# Nanobody replacements against an N-acetyltransferase

The surface this nanobody covers on the N-acetyltransferase of Ureibacillus thermophilus includes a helix of mixed acidic, polar and hydrophobic residues, several neighboring strands, and loops carrying both kinds of charge. All structures and binding effects described here are predicted by computation, and none has been measured.

Target sequence: MFLGCMTMNKEVIVKINRLMLESMTDDEIRTLIMNASDLELKNAYSEMLDSCMNDVVNRVWYSPWKVVLGSSKEQIGSIGFKGTPINRSVKIGYNIDSPYEGNGYATEDGKGLIEWAFAQQDVLFIEAETAADNAASMRILEKLEFKPNGTREEGLRFIKEKIK

Starting nanobody: QVQLQESGGGLVQAGGSLRLSCAVSGSIDSISLMDWYRQAPGKQRELVASLTSRGRTLYADSVKGRFTITRDNAKNTVYLQMNSLKPEDTAVYYCHARDRWFPGDSNALNYWGQGTQVTVSS

Backbone model:
Amino acid sequence: MFLGCMTMNKEVIVKINRLMLESMTDDEIRTLIMNASDLELKNAYSEMLDSCMNDVVNRVWYSPWKVVLGSSKEQIGSIGFKGTPINRSVKIGYNIDSPYEGNGYATEDGKGLIEWAFAQQDVLFIEAETAADNAASMRILEKLEFKPNGTREEGLRFIKEKIK
Amino acid sequence: QVQLQESGGGLVQAGGSLRLSCAVSGSIDSISLMDWYRQAPGKQRELVASLTSRGRTLYADSVKGRFTITRDNAKNTVYLQMNSLKPEDTAVYYCHARDRWFPGDSNALNYWGQGTQVTVSS
């Protein structure tokens, strides 16, 4: 029996119109760790990899996901979750590289990731946070139909409920 | 909100030891990192030690082998054991916590304690 070999270390691919969202492999995360420019960034990627390796069933909730243009296969950003569902809620984060901003890509990848997340067991809510001075991010969350959910010390909180 | 309270600072002779404590209260569900930073007079704040939620540690080169970061989950307390102290270790030490975040993500949250003074005499 191959208990270690039976781990489900699979990439997940979500296809949307112009984009593909692809969960990163352990080797891709190792490359991010090797290329990290400071200790905090290196530590963050290392924690993501550690979580992926020690909780393989839930790796999709810890791993960065690449945002890839379907036409060129070029990575234009990243998206992902900030841990496993807690109280049936997951939190998302995203970043679109500067050359690709203003093309609606963040709205498209957000829609795809949200739809995928709500299809998973025990996900009823998706949360996001953004800085109070980040108008672009707030506009994306509005287009994705998130609702305000209070404030924290350094930002605004938003929530979206699964449609029944 | 997350609140952090440091204790254990003081005056110690070179070669001596101190143990700093950071008591954590409030909602900590999303905290991924607990760190210690220090700031000497006239210098920039610098990372000293990091501890992830899964127990991975990282240390600045200047303190490797002398300092140890640990956590007591039952007490929600993070410790910094500082051995073989040098005058160069004199600084205000800050406990720091960070929300789990996506690098480049503008919504990372940082929590800071008020600091505790460590003074190492020659």

Nanobody numbering is sequential rather than by an antibody scheme. Each step modifies the incumbent, the best design so far.

## 1. Gly104Ser and Leu109Phe

The calculation is indifferent to Gly104Ser with Leu109Phe, so the starting design stays. In CDR3, residue 104 only grazes target Asn95 either way. Leu109 rests against target Glu129, Arg152 and Glu154, whereas the phenyl ring lies on Thr130 and Ala131, apparently trading one patch for another.

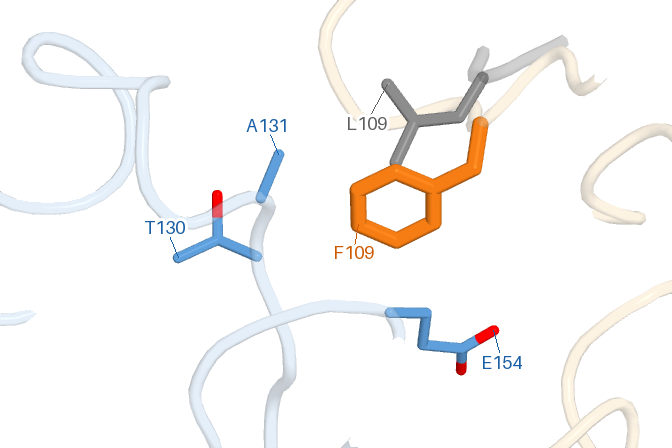
Leu109Phe, with the old binder overlaid on the new pose, shows the old side chain in gray, the new in orange, and target Thr130, Ala131 and Glu154 in blue. The close-ups each come from a single predicted structure, whose polar contacts are dashed; the text goes by what most predictions agree on, which may be fewer bonds.

## 2. Leu33Phe and Phe102Glu

Leu33Phe with Phe102Glu is favored and becomes the incumbent. In CDR1, the larger Phe33 keeps leucine's contact with target Asn43 and also reaches Glu47. In CDR3, Glu102 leaves the largely nonpolar patch of target Met48, Pro64, Ser78 and Ile79 to hydrogen-bond with Tyr45. Either replacement could account for the gain.

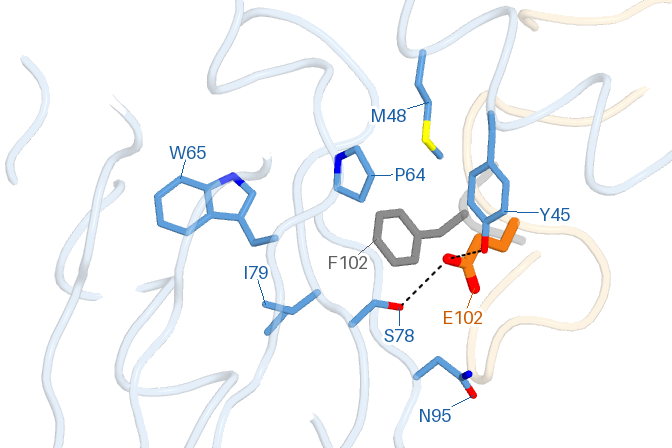
Phe102Glu is shown with target Tyr45, Met48, Pro64 and Ile79.

## 3. Leu58Trp, Pro103Arg and Asn107Ser

The calculation strongly disfavors Leu58Trp, Pro103Arg and Asn107Ser together. In the incumbent, Leu58 of CDR2 and Pro103 of CDR3 lie against the target helix, while Asn107 hydrogen-bonds to the backbone of target Ile92 and Tyr94. The variant cannot be placed reliably, so crowding by tryptophan or arginine is only a possibility.

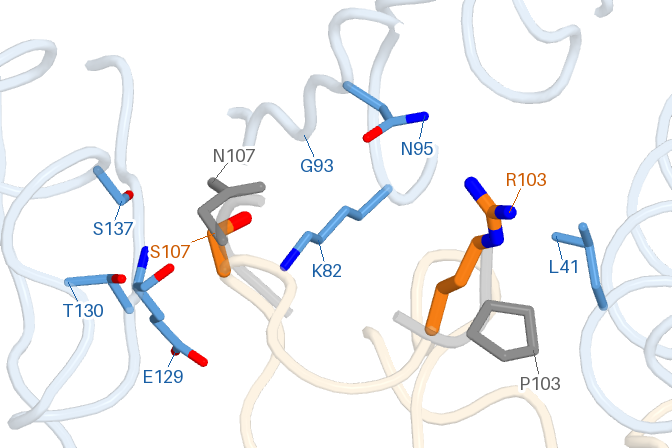
Asn107Ser and Pro103Arg appear with target Leu41, Lys82, Gly93 and Glu129.

## 4. Ser50Gly and Arg56Ala

Ser50Gly plus Arg56Ala is disfavored. Trimming these CDR2 side chains removes Ser50's hydrogen bond to target Asn43 and Arg56's contact with target Ser46. New polar contacts elsewhere, including a salt bridge from Arg54 to target Asp50, apparently do not compensate.

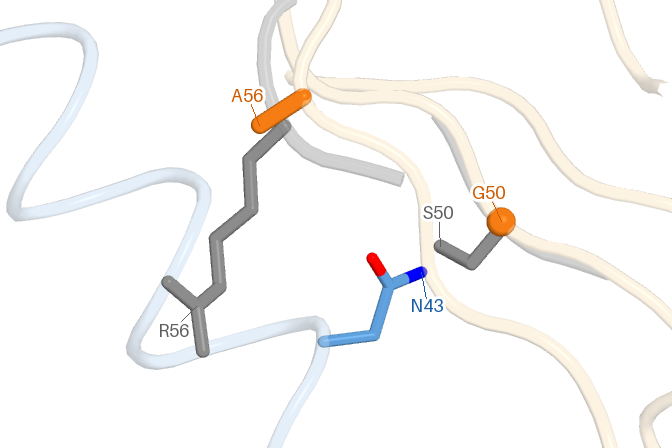
Arg56Ala and Ser50Gly are drawn with target Asn43, the old binder overlaid on the new pose.

## 5. Arg54Val and Asn107Phe

Arg54Val with Asn107Phe is neither favored nor disfavored, and the incumbent stands. Residue 54 of CDR2 is marginal to the interface in both designs. Phe107 exchanges asparagine's hydrogen bonds to the target strand for broad packing that includes target Ile92, Tyr94 and Leu141, possibly an even trade.

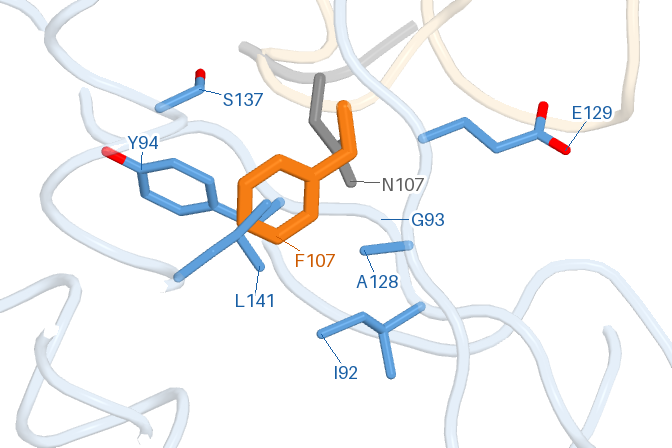
Asn107Phe sits among target Ile92, Tyr94, Ala128 and Leu141.

## 6. Leu58Phe and Asp99Pro

Leu58Phe and Asp99Pro are heavily disfavored as a pair. Beforehand, Leu58 touches target Leu39 and Asn43, and Asp99 of CDR3 forms a salt bridge with target Lys82. Proline removes that charge and restricts the backbone, but no dependable model of the complex emerges to show which replacement matters.

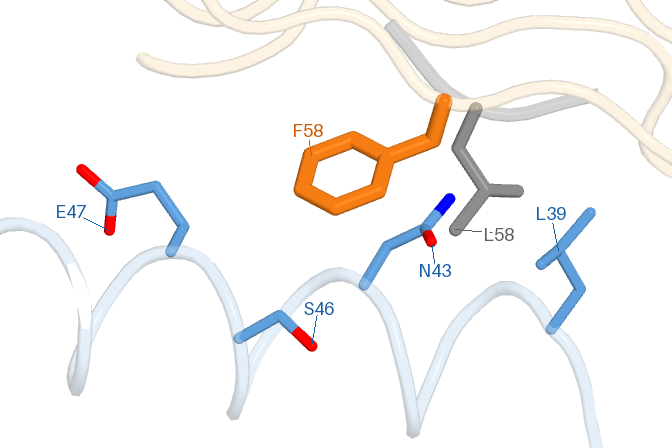
Leu58Phe is shown beside target Leu39, Asn43, Ser46 and Glu47.

## 7. Glu102Phe and Ser106Arg

The calculation favors Glu102Phe with Ser106Arg, and both are kept. The restored Phe102 gives up the hydrogen bond to target Tyr45 and covers Met48, Pro64, Ser78, Ile79, Gly80 and Gly93. Arg106 loses serine's bonds to target Tyr94, Asn95 and Asn134 without finding a stable partner. Burial of the ring is the likelier benefit, since glycines leave a strand open to a flat side chain, though it is not tested alone.

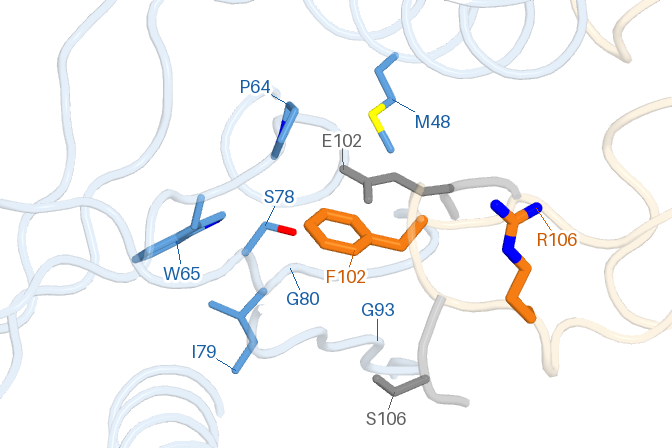
Glu102Phe and Ser106Arg appear with target Met48, Pro64, Ile79 and Gly93.

## 8. Thr57Ala and Arg100Gly

Thr57Ala with Arg100Gly is strongly disfavored. Residue 57 of CDR2 hardly engages the target in either form. In CDR3, glycine forfeits Arg100's salt bridge to target Glu47, hydrogen bond to Ser51 and packing against Tyr62 and Lys82, and the binder shifts. Those losses may be costly when little replaces them.

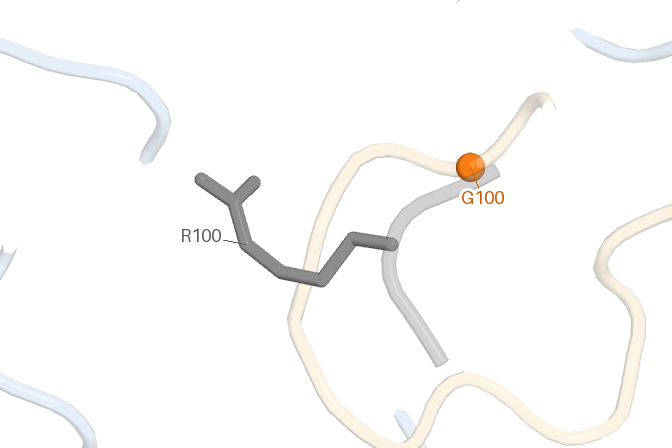
Arg100Gly is shown with the old binder overlaid on the new pose and no target residue near enough to draw.

## 9. Arg54Ser and Asn110Asp

The calculation disfavors Arg54Ser with Asn110Asp. In this incumbent, Arg54 forms a salt bridge with target Asp55 and a hydrogen bond with Tyr62, while the short serine merely brushes target Asn54. Residue 110 of CDR3 skims target Glu154 either way. Lost reach is a plausible cause, though the added negative charge may contribute.

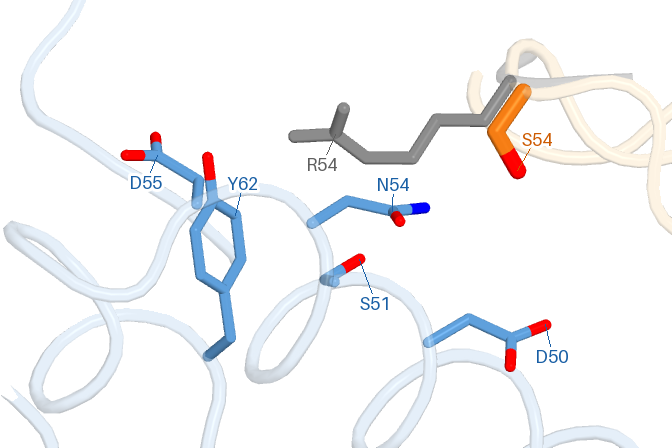
Arg54Ser is drawn with target Ser51, Asn54, Asp55 and Tyr62.

## 10. Arg54Lys and Phe102Tyr

Arg54Lys plus Phe102Tyr is disfavored too. Lysine preserves the charge but holds none of Arg54's contacts. Tyr102 retains the ring's packing and adds target Tyr94 and a hydrogen bond to the Ile79 backbone. This points toward position 54, although partly burying a hydroxyl could also carry a cost.

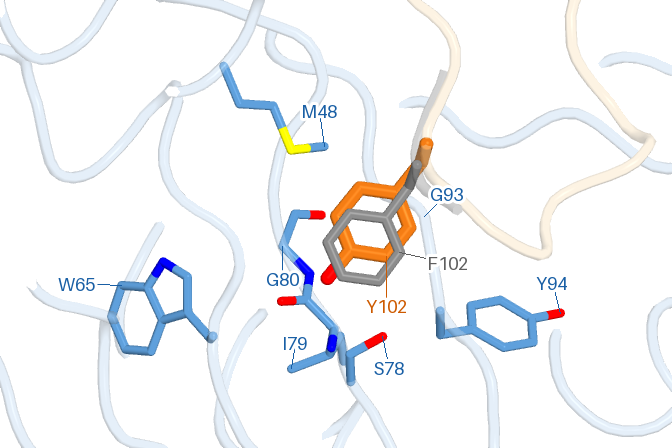
Phe102Tyr lies among target Met48, Ile79, Gly80 and Tyr94.

## 11. Ser32Asp, Arg56His and Arg100Gly

Together, Ser32Asp, Arg56His and Arg100Gly are favored, giving a new incumbent. Asp32 of CDR1 pairs with target Lys82, where serine had no lasting contact. Arg56 only leaned on target Asp50, whereas the compact His56 hydrogen-bonds to Asn43 and Asp50 and rests against Ser46 and Glu47.

Gly100 again loses arginine's contacts. The binder shifts, bringing its N-terminus to target Glu153 and Phe33 to target Glu40. Comparison with step 8 suggests that the new contacts at 32 and 56 make this glycine affordable.

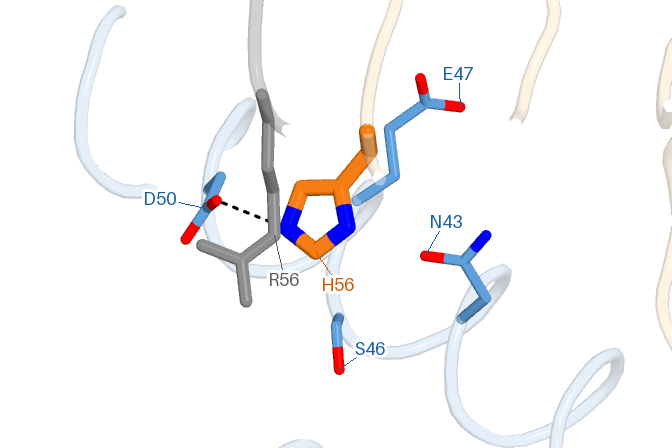
Arg56His is shown with target Asn43, Ser46, Glu47 and Asp50.

## 12. Arg54Ser and Leu109Phe

Arg54Ser with Leu109Phe is sharply disfavored. Ser54 replaces packing against target Glu47 with a hydrogen bond, and Phe109 keeps target Glu154 but leaves Arg152 for Ala131. Nearby, binder Arg106 and Asn107 lose hydrogen bonds to target Ser98 and Arg152, respectively. The ring was tolerated in step 1, so it may suit this pose less well, but the contacts do not fully explain so large a drop.

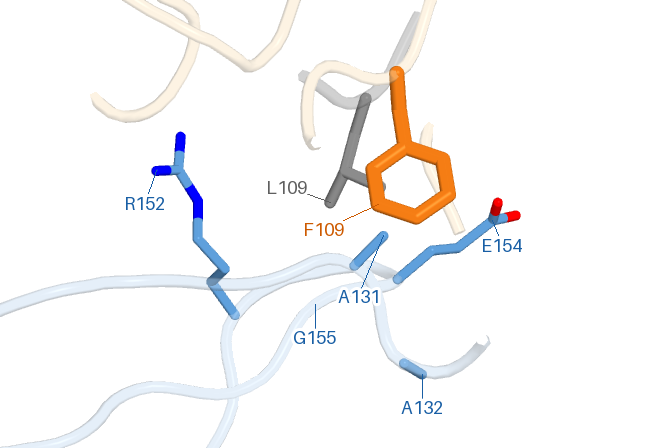
Leu109Phe appears beside target Ala131, Arg152 and Glu154.

## 13. Thr52Tyr and Leu58Trp

The calculation strongly disfavors Thr52Tyr with Leu58Trp. In the incumbent's CDR2, Thr52 hydrogen-bonds to target Glu47, and Leu58 fits against target Leu39, Lys42 and Asn43. The variant has no trustworthy placement, perhaps because two large rings cannot fit so close to the helix.

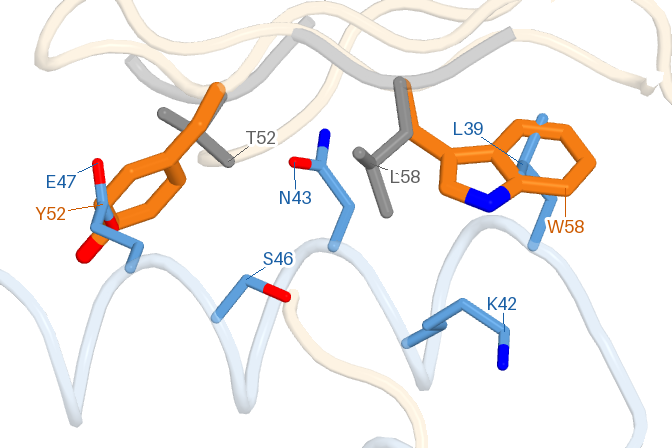
Leu58Trp and Thr52Tyr are overlaid on the earlier design's pose, with target Leu39, Lys42, Asn43 and Glu47.

## 14. His56Phe, Leu58Phe and Asp99Lys

His56Phe, Leu58Phe and Asp99Lys are disfavored by a wide margin. Phe56 still lies on the helix but cannot make histidine's side-chain hydrogen bonds. Phe58 slips off target Leu39 toward Ser46. Lys99 removes a like-charge pairing with target Glu129, yet exchanges the salt bridge to Arg152 for a bond to its backbone. Any of the three could contribute.

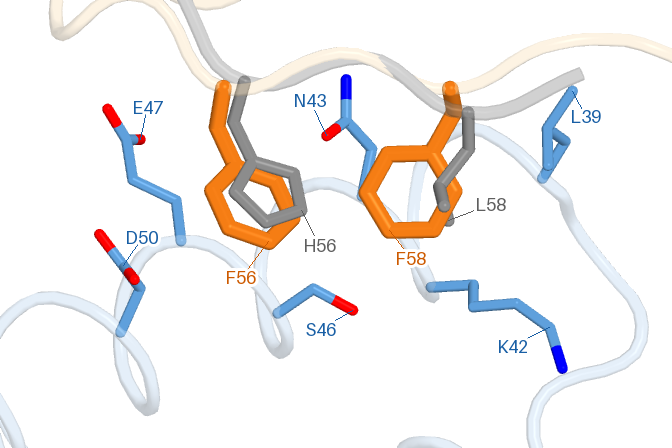
His56Phe and Leu58Phe are drawn with target Leu39, Asn43, Ser46 and Asp50.

## 15. Asp32Ser and Ser50Glu

The calculation heavily disfavors Asp32Ser with Ser50Glu. Ser32 loses the salt bridge to target Lys82. Glu50 still bonds to target Asn43, though no longer through its own backbone, and brings a longer, negative side chain toward an acidic helix. The binder shifts and its N-terminus leaves target Glu153. Both replacements are plausible causes.

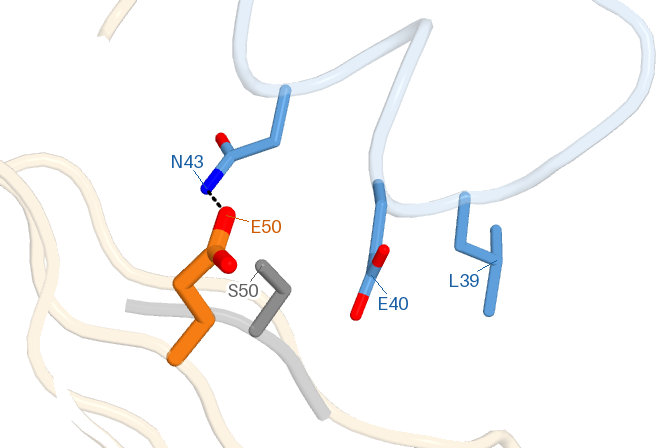
Ser50Glu is shown with target Leu39, Glu40 and Asn43.

## The resulting design

The best design is the incumbent from step 11, which the calculation favors greatly over the start and models with a confident interface. It carries Ser32Asp, Leu33Phe, Arg56His, Arg100Gly and Ser106Arg, with Phe102 restored.

Final nanobody: QVQLQESGGGLVQAGGSLRLSCAVSGSIDSIDFMDWYRQAPGKQRELVASLTSRGHTLYADSVKGRFTITRDNAKNTVYLQMNSLKPEDTAVYYCHARDGWFPGDRNALNYWGQGTQVTVSS

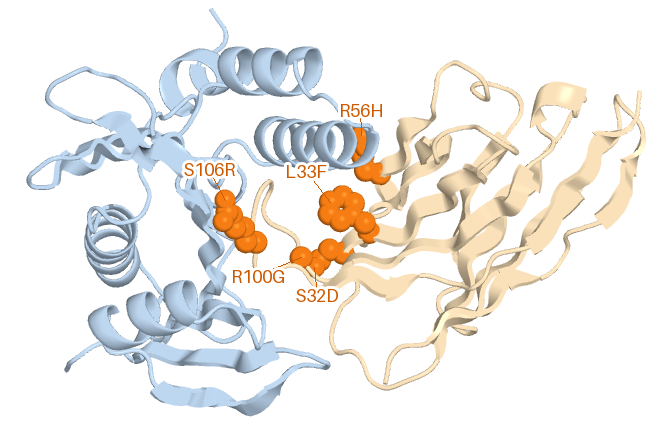
The final complex shows the target in pale blue, the binder in pale orange, and side chains that differ from the start as orange spheres.

## What this target wants from a binder

Along the target helix, the predictions favor compact hydrogen-bonding side chains: binder Ser50 at target Asn43, Thr52 at target Glu47, and His56 between target Asn43 and Asp50. Binder Phe33 and Leu58 supply the packing around them.

On the strands, they favor aromatic rings, with binder Trp101 and Phe102 covering the surface around target Gly80 and Gly93. Complementary charges complete the modelled interface: Asp32 with target Lys82, Arg98 with target Glu40, Asp99 with target Arg152, and Arg106 with target Glu101.

The predictions disfavor every variant tried with an aromatic residue at binder position 58, a replacement for Ser50 or Asp99, or serine or lysine in place of Arg54. Because the replacements come in groups, these preferences are inferences, and position 100 shows that the same change can appear in both favored and disfavored designs.